The binding site on ACYPI005005, a protein from Eumetazoa, poses a problem of mixed chemistry: its helices and loops set acidic and amide side chains among aliphatic and aromatic ones. A binder must cover the nonpolar surface without leaving polar groups cut off from both water and bonding partners. Here the binder is a 126-residue nanobody. All structures, and all effects of edits on binding, are computed rather than measured.

Target sequence: MCKMETETMTFTDMVHDRHKLKQPTKVLLTLSNVLLPKEKITSTPSMLDGLDFETEVDLRIVGCEWIQTAGILLKLPQVAMATGQVLFQRFYYTKSFVRHPMEITAMACTCLASKVEESPRRIRDVINVYHHIRQVLNQKIDYAIGT

Starting nanobody: AVQLQASGGGFVQPGGSLRLSCAASGFIFQYSTVGWFRQAPGKEREFVSAILWGDGSTYYADSVKGRFTISRDNSKNTVYLQMNSLRAEDTATYYCARGRLIRTYGPLTEEQVRVWGQGTQVTVSS

Here is the predicted structure of the unmutated complex.
């Protein structure tokens, strides 16, 4: 589904607070460009739950790659794919990958971004595309869907 | 400090069974590709089995297909290798190993391994 249930902030809250989205994320989006804390000084909710830093970096990359691939398969405009990636990154500044599975969040971000950018897709089609992406990876089919 | 602890090795007669365990500390298996390798005396280390992150797809070396089963329990942060119908040629030191999340598809290769566990000895003999 497009919304996260129970103990989490809803994606509706994210859309409503667009002004907040611009304020704090600029500093965090420069993780490779060190102004402030080095990786070993920075603590994220995922690291507090026991996830190592290298794995969290990988998950952020993979999640954004999946959102892009899904957007290409769903024929979403570039702005919707970019919005979905921003929503995904911002979600995991305050939430943990351990408590909020990456694939479910990526699907929700794709669905929400499509609605926000007025290019909506049916939730069934979003779910089917993400199942396809996982099947391709598991079957050792070595091709990038977006190439 | 990521560490892997392999256990469950021992002495068993041909046709017997053992279950190896690989417990992790310092990271969560939820997003890890984990595998088993083995090394018999005088031989090179070889791939045995792997379980991928995500939906948990599994891979096996041809020599163990149908006899060994890899599984994962994320709540216990542990990967298991159930070894049935053991043969003398299965005698080896067994190592669990963790690969990087990105681009680890299919059988885990030694070049993809980021963390090695200490080995546990399996001896199959009459």
């Amino acid at each position: 589904m497009c919304k996260m249930e129970t103990e989490t902030m809803t994606f509706t809250d994210m859309v409503h607070d667009r002004h907040k989205l611009k304020q704090p994320t600029k500093v965090l989006l420069t993780l490779s460009n060190v102004l402030l804390p080095k990786e070993k000084i920075t603590s994220t909710p995922s690291m507090l739950d026991g996830l190592d830093f290298e794995t969290e970096v990988d998950l952020r990359i993979v999640g954004c790659e999946w959102i892009q691939t899904a957007g290409i398969l769903l024929k979403l405009p570039q702005v919707a794919m970019a919005t979905g990636q921003v929503l995904f990154q911002r979600f995991y500044y305050t939430k943990s990958f351990v408590r909020h599975p990456m694939e479910i969040t990526a699907m929700a971000c794709t669905c929400l971004a499509s609605k926000v950018e007025e290019s909506p897709r049916r939730i069934r089609d979003v779910i089917n595309v993400y199942h396809h992406i996982r099947q391709v990876l598991n079957q050792k089919i070595d091709y990038a869907i977006g190439t | 400090a990521v560490q892997l602890q392999a256990s469950g090795g021992g002495f068993v007669q041909p046709g017997g069974s053992l279950r190896l365990s690989c417990a992790a500390s310092g990271f969560i298996f939820q997003y890890s590709t984990v595998g088993w390798f083995r090394q018999a005396p005088g031989k090179e280390r070889e791939f045995v089995s792997a379980i991928l992150w995500g939906d948990g797809s599994t891979y096996y070396a041809d020599s163990v297909k149908g006899r060994f089963t890899i599984s994962r329990d994320n709540s216990k942060n542990t990967v298991y290798l159930q070894m049935n119908s053991l043969r003398a040629e299965d005698t080896a030191t067994y190592y669990c190993a963790r690969g990087r999340l990105i681009r680890t598809y299919g059988p885990l290769t030694e070049e993809q391994v980021r963390v090695w566990g200490q080995g546990t000895q399996v001896t199959v003999s009459s």

Residues are numbered sequentially along each chain, without an antibody numbering scheme. Each variant is compared with the parent sequence, the best design up to that point, and its edits are carried forward only where stated.

## Variant 1: Q30G+L101N+I102P

In the binder, CDR1 Gln30 grazes target Phe97 and Val98. CDR3 Leu101 rests against target Asp58 and Leu59, and its neighbour Ile102 against target Asp58, Ile61 and Val62. Predicted binding deteriorates sharply versus the parent sequence. No reliable bound arrangement emerges. Proline may distort the loop, but the three edits cannot be judged separately here.

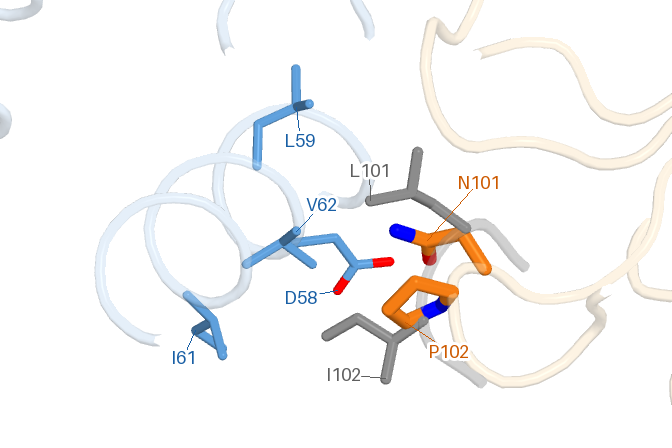
I102P and L101N are overlaid on the parent pose near target Asp58, Leu59, Ile61 and Val62, with old side chains gray, new ones orange and target residues blue. Dashes in these pictures mark polar contacts in a single prediction; only those that persist from model to model count as bonds in the text.

## Variant 2: L52Q

Binder Leu52, in CDR2, has no consistent contact with the target. With L52Q, predicted affinity falls steeply. The nanobody can no longer be placed with confidence, and direct contacts do not explain why glutamine is costly in this background.

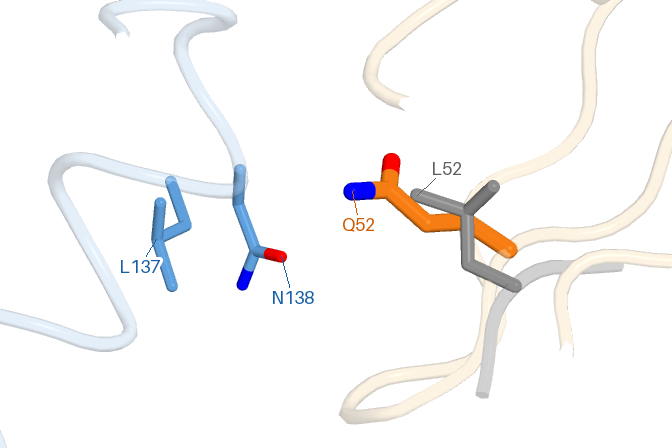
L52Q is shown near target Leu137 and Asn138.

## Variant 3: D55N

Binder Asp55, in CDR2, lies against target Arg134 and hydrogen-bonds to target Asn138. Modelled binding by the D55N variant trails that of the parent sequence. Its contacts are uncertain, but asparagine keeps the shape while removing the charge, suggesting that attraction to Arg134 matters.

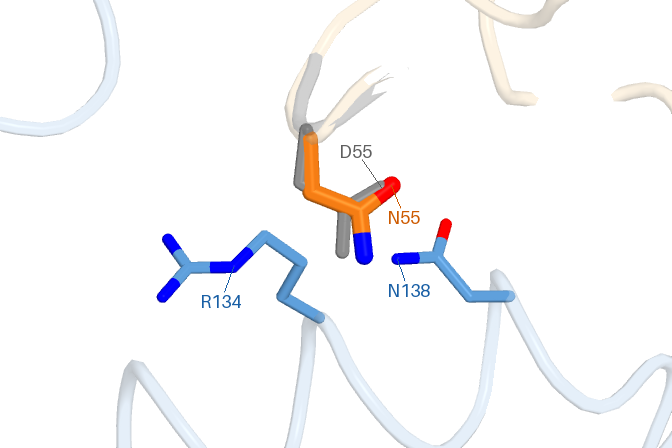
D55N is overlaid on the parent pose beside target Arg134 and Asn138.

## Variant 4: G54S+I102G+G106A

Binder Gly54 in CDR2 and Gly106 in CDR3 make no regular target contact, whereas Ile102 covers target Asp58, Ile61 and Val62. The computed verdict is reduced binding. The complex is poorly defined. Removing the isoleucine side chain plausibly sacrifices nonpolar packing, although replacing either glycine could also restrict its loop.

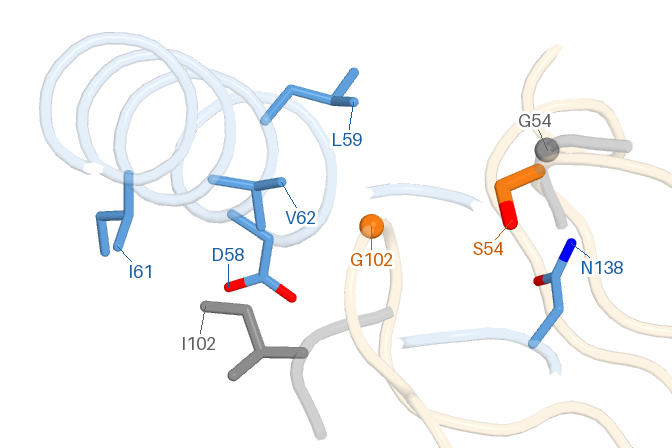
I102G and G54S are overlaid on the parent pose with target Asp58, Ile61, Val62 and Asn138.

## Variant 5: I28L

Binder Ile28, in CDR1, brushes the target loop residues Asp49, Gly50, Leu51 and Val98. Modelled with the target, the I28L variant is seemingly a weaker binder. Its placement is unreliable. Since the two side chains are isomers, branching may matter here more than size.

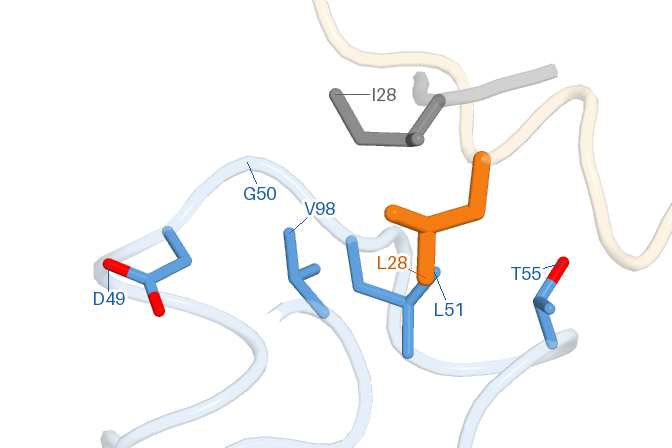
I28L is overlaid on the parent pose near target Asp49, Gly50, Leu51 and Val98.

## Variant 6: Y31M+R100K+R114I

Binder Tyr31, in CDR1, nestles against target Leu59, Phe97 and Met102 and hydrogen-bonds to the backbone of the last two. In CDR3, Arg100 forms salt bridges with target Glu54 and Asp58, and Arg114 with Glu54. Predicted binding deteriorates greatly versus the parent sequence, leaving no dependable pose. Methionine cannot reproduce the tyrosine hydroxyl's bonds, and isoleucine cannot form a salt bridge, but each edit's share of the loss is unknown.

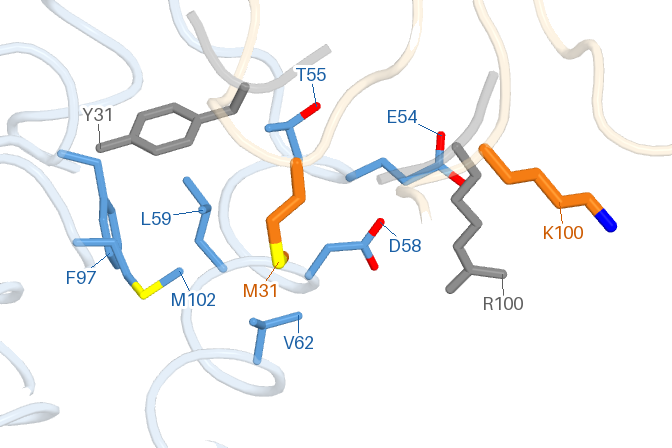
Y31M and R100K are overlaid on the parent pose with target Glu54, Asp58, Phe97 and Met102.

## Variant 7: Y31D+D55L+I102V

These edits span all three binder loops: Tyr31 meets target Leu59, Phe97 and Met102; Asp55 meets target Arg134 and Asn138; and Ile102 meets target Asp58, Ile61 and Val62. With the combination, expected affinity falls markedly. New contacts cannot be assigned. A carboxylate in the largely nonpolar tyrosine site is one likely cost, and loss of the Asp55 hydrogen bond may be another.

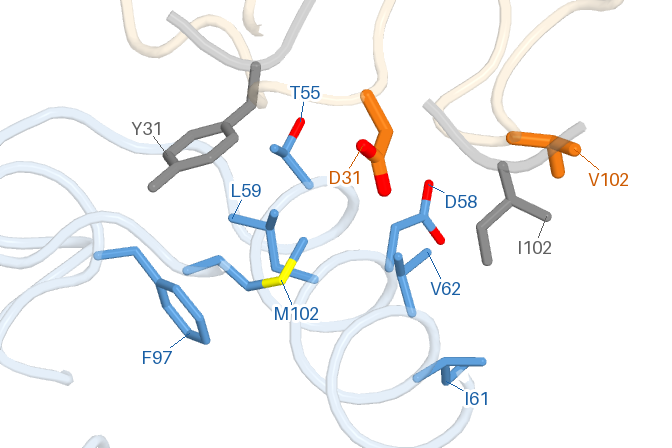
Y31D and I102V are overlaid on the parent pose with target Leu59, Val62, Phe97 and Met102.

## Variant 8: L101N

Binder Leu101, which lies against target Asp58 and Leu59, is now edited alone. Predicted binding by the L101N variant surpasses that of the parent sequence, and the edit is carried forward.

Asn101 sits against target Thr55 and Asp58 and hydrogen-bonds to both. Binder Ile102 gains contact with target Leu59, and binder Arg103 gains a salt bridge to Asp58. An amide probably suits this polar stretch of helix because it offers partners that leucine cannot. The loss in variant 1 therefore seems to involve Q30G, I102P or both.

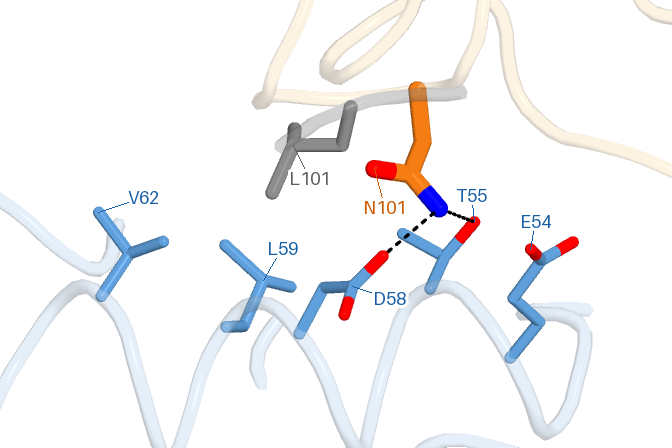
L101N is shown with target Thr55, Asp58 and Leu59.

## Variant 9: Y59L

Binder Tyr59, in CDR2, hydrogen-bonds to the backbone of target Asn138. The computed verdict on Y59L is improved binding, and it joins L101N in the parent sequence. The new leucine makes no lasting target contact. Binder Arg100 also loses its salt bridge to target Asp58, and binder Asn101 its packing against target Thr55, so the contacts do not account for the gain.

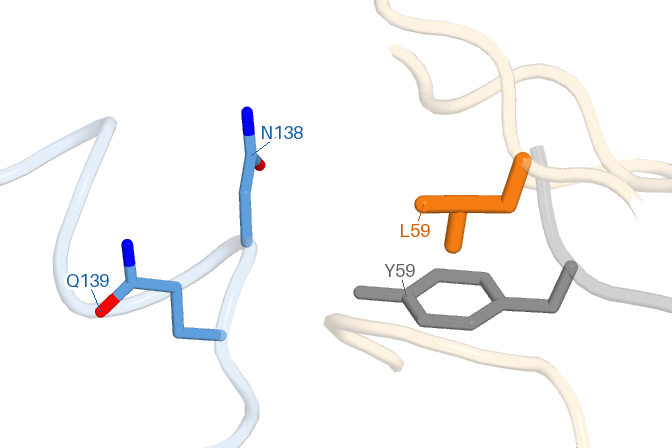
Y59L is shown near target Asn138 and Gln139.

## Variant 10: L52H+S57Q+R103H

In CDR2, binder Leu52 now grazes target Asn138, to which binder Ser57 hydrogen-bonds. In CDR3, Arg103 leans on target Val62. The modelled variant is seemingly a much weaker binder. It has no trustworthy pose. Crowding around Asn138 is conceivable, but no single edit can be blamed.

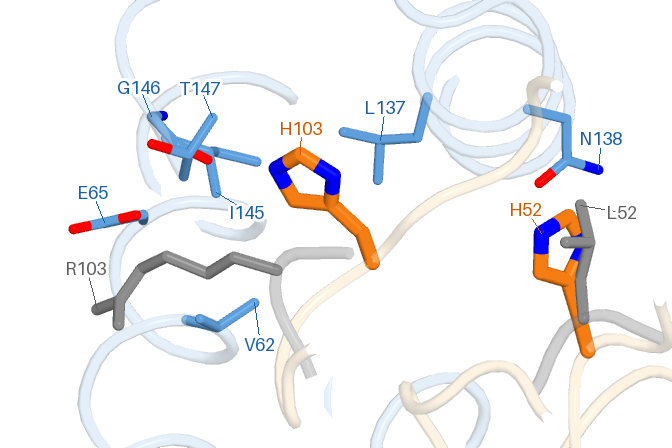
R103H and L52H are overlaid on the parent pose with target Val62, Glu65, Leu137 and Asn138.

## Variant 11: T109R

Binder Thr109, in CDR3, does not consistently reach the target. With arginine there, predicted binding deteriorates versus the parent sequence. Arg109 skims target Ala144, binder Pro107 settles against the same residue, and binder Arg103 against target Asp58. These added contacts leave the decline unexplained.

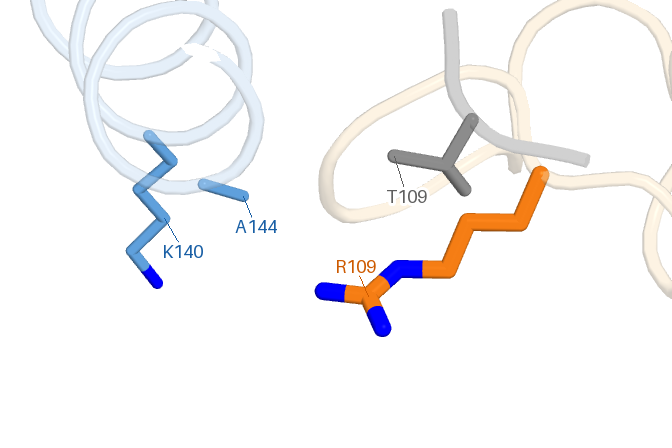
T109R is shown near target Lys140 and Ala144.

## Variant 12: I28V+Y31D+G54A

Binder Ile28 rests on target Gly50 and Leu51, Tyr31 occupies its site among target Leu59, Phe97 and Met102, and Gly54 just reaches target Arg134. With these edits, computed affinity falls sharply. The bound geometry is unresolved. Y31D is a reasonable suspect, as in variant 7, though neither variant isolates it.

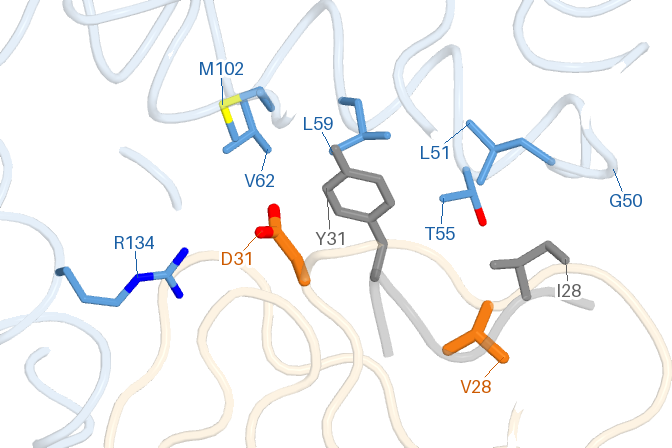
Y31D and I28V are overlaid on the parent pose with target Gly50, Leu51, Leu59 and Met102.

## Variant 13: Y31L

This edit alone replaces binder Tyr31, with its nonpolar contacts and its bonds to the backbone of target Phe97 and Met102. Predicted binding by the Y31L variant trails far behind that of the parent sequence. No convincing pose remains. Hydrophobicity alone appears insufficient: the site probably needs a ring that also delivers a hydroxyl to the backbone, which leucine, methionine and aspartate all lack.

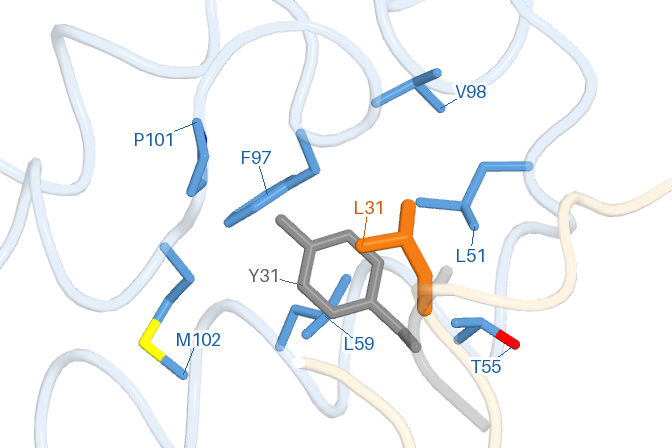
Y31L is shown among target Leu59, Phe97 and Met102.

## Variant 14: L52Q+L59Y+G99A

Binder Leu52 lightly contacts target Asn138, while binder Leu59 and CDR3 Gly99 have no persistent target partner. The computed verdict is improved binding, and all three edits are carried forward.

The restored Tyr59 hydrogen-bonds to the backbone of target Asn138 and lies against Asn138 and Lys140. Gln52 only skims target Arg134 and Asn138, and Ala99 has no regular contact, though it might stiffen CDR3. No edit can be credited alone. Because L52Q by itself was strongly unfavorable and removing Tyr59 was favorable, their effects may depend on the surrounding sequence.

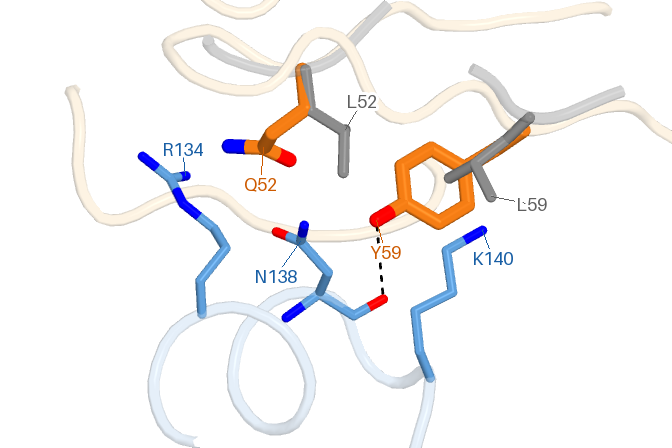
L59Y and L52Q are shown with target Arg134, Asn138 and Lys140.

## Variant 15: Y105I

Binder Tyr105, in CDR3, lies against target Leu137. Modelled in the complex, the Y105I variant is seemingly a weaker binder. Isoleucine contacts target Ile141 instead. Binder Trp53 loses its packing and backbone hydrogen bond with target Arg134, and binder Ser57 its bond to target Asn138, suggesting that the tyrosine helps seat CDR2.

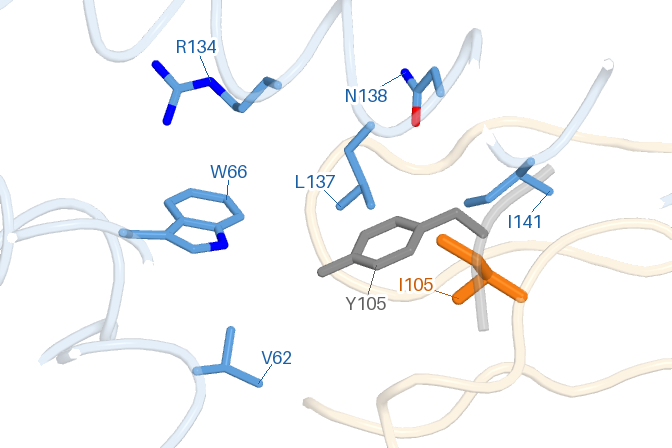
Y105I is shown with target Arg134, Leu137, Asn138 and Ile141.

## Variant 16: Y105Q

The same binder tyrosine, resting on target Leu137, now becomes a polar amide. With Y105Q, predicted affinity falls. Gln105 only grazes target Asn138. Binder Arg98 gains a hydrogen bond to target Thr55, but binder Trp53 loses its backbone bond to target Arg134, and binder Tyr59 its hold on Asn138. Both replacements thus loosen CDR2 contacts, consistent with a supporting role for the aromatic ring.

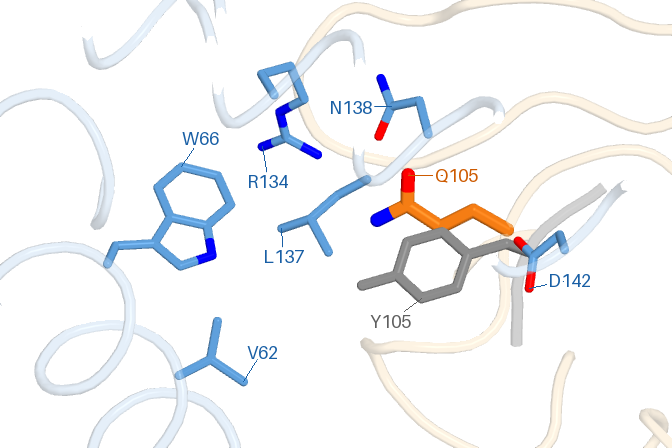
Y105Q is shown with target Arg134, Leu137 and Asn138.

## The overall best design and the target's preferences

Variant 14 is the best overall. It differs from the start by L52Q+G99A+L101N, is predicted to bind far better, and has a confidently modelled interface.

Final nanobody: AVQLQASGGGFVQPGGSLRLSCAASGFIFQYSTVGWFRQAPGKEREFVSAIQWGDGSTYYADSVKGRFTISRDNSKNTVYLQMNSLRAEDTATYYCARARNIRTYGPLTEEQVRVWGQGTQVTVSS

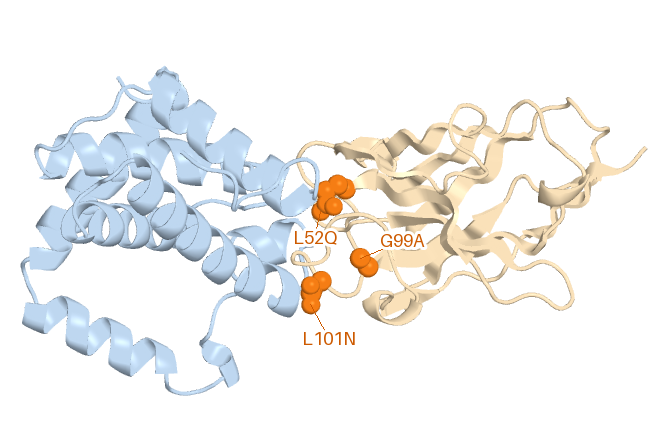
The whole final complex is shown with the target pale blue, the binder pale orange and side chains that differ from the start as orange spheres.

The predictions favor aromatic residues at the main nonpolar contacts, most clearly binder Tyr31 against target Leu59, Phe97 and Met102, and Tyr105 against target Leu137. Binder Trp53 covers target Trp66, Met102 and Arg134, though it is never varied. Isoleucine is preferred to leucine at binder position 28 and appears to suit position 102, which is edited only in combinations.

On the polar surface, the predictions favor a small amide at binder position 101, near target Thr55 and Asp58, and an acid at binder position 55, beside target Arg134. Binder Asp55, Ser57 and Tyr59 hydrogen-bond to target Asn138, while binder Arg98 and Arg114 pair with target Asp52 and Glu54, respectively.

They disfavor replacing binder Tyr31 or Tyr105 with the non-aromatic residues tried, neutralizing Asp55, and placing arginine at position 109. Binder Gln52, Tyr59 and Ala99 are favored as a set alongside Asn101, and should not be assumed to help separately.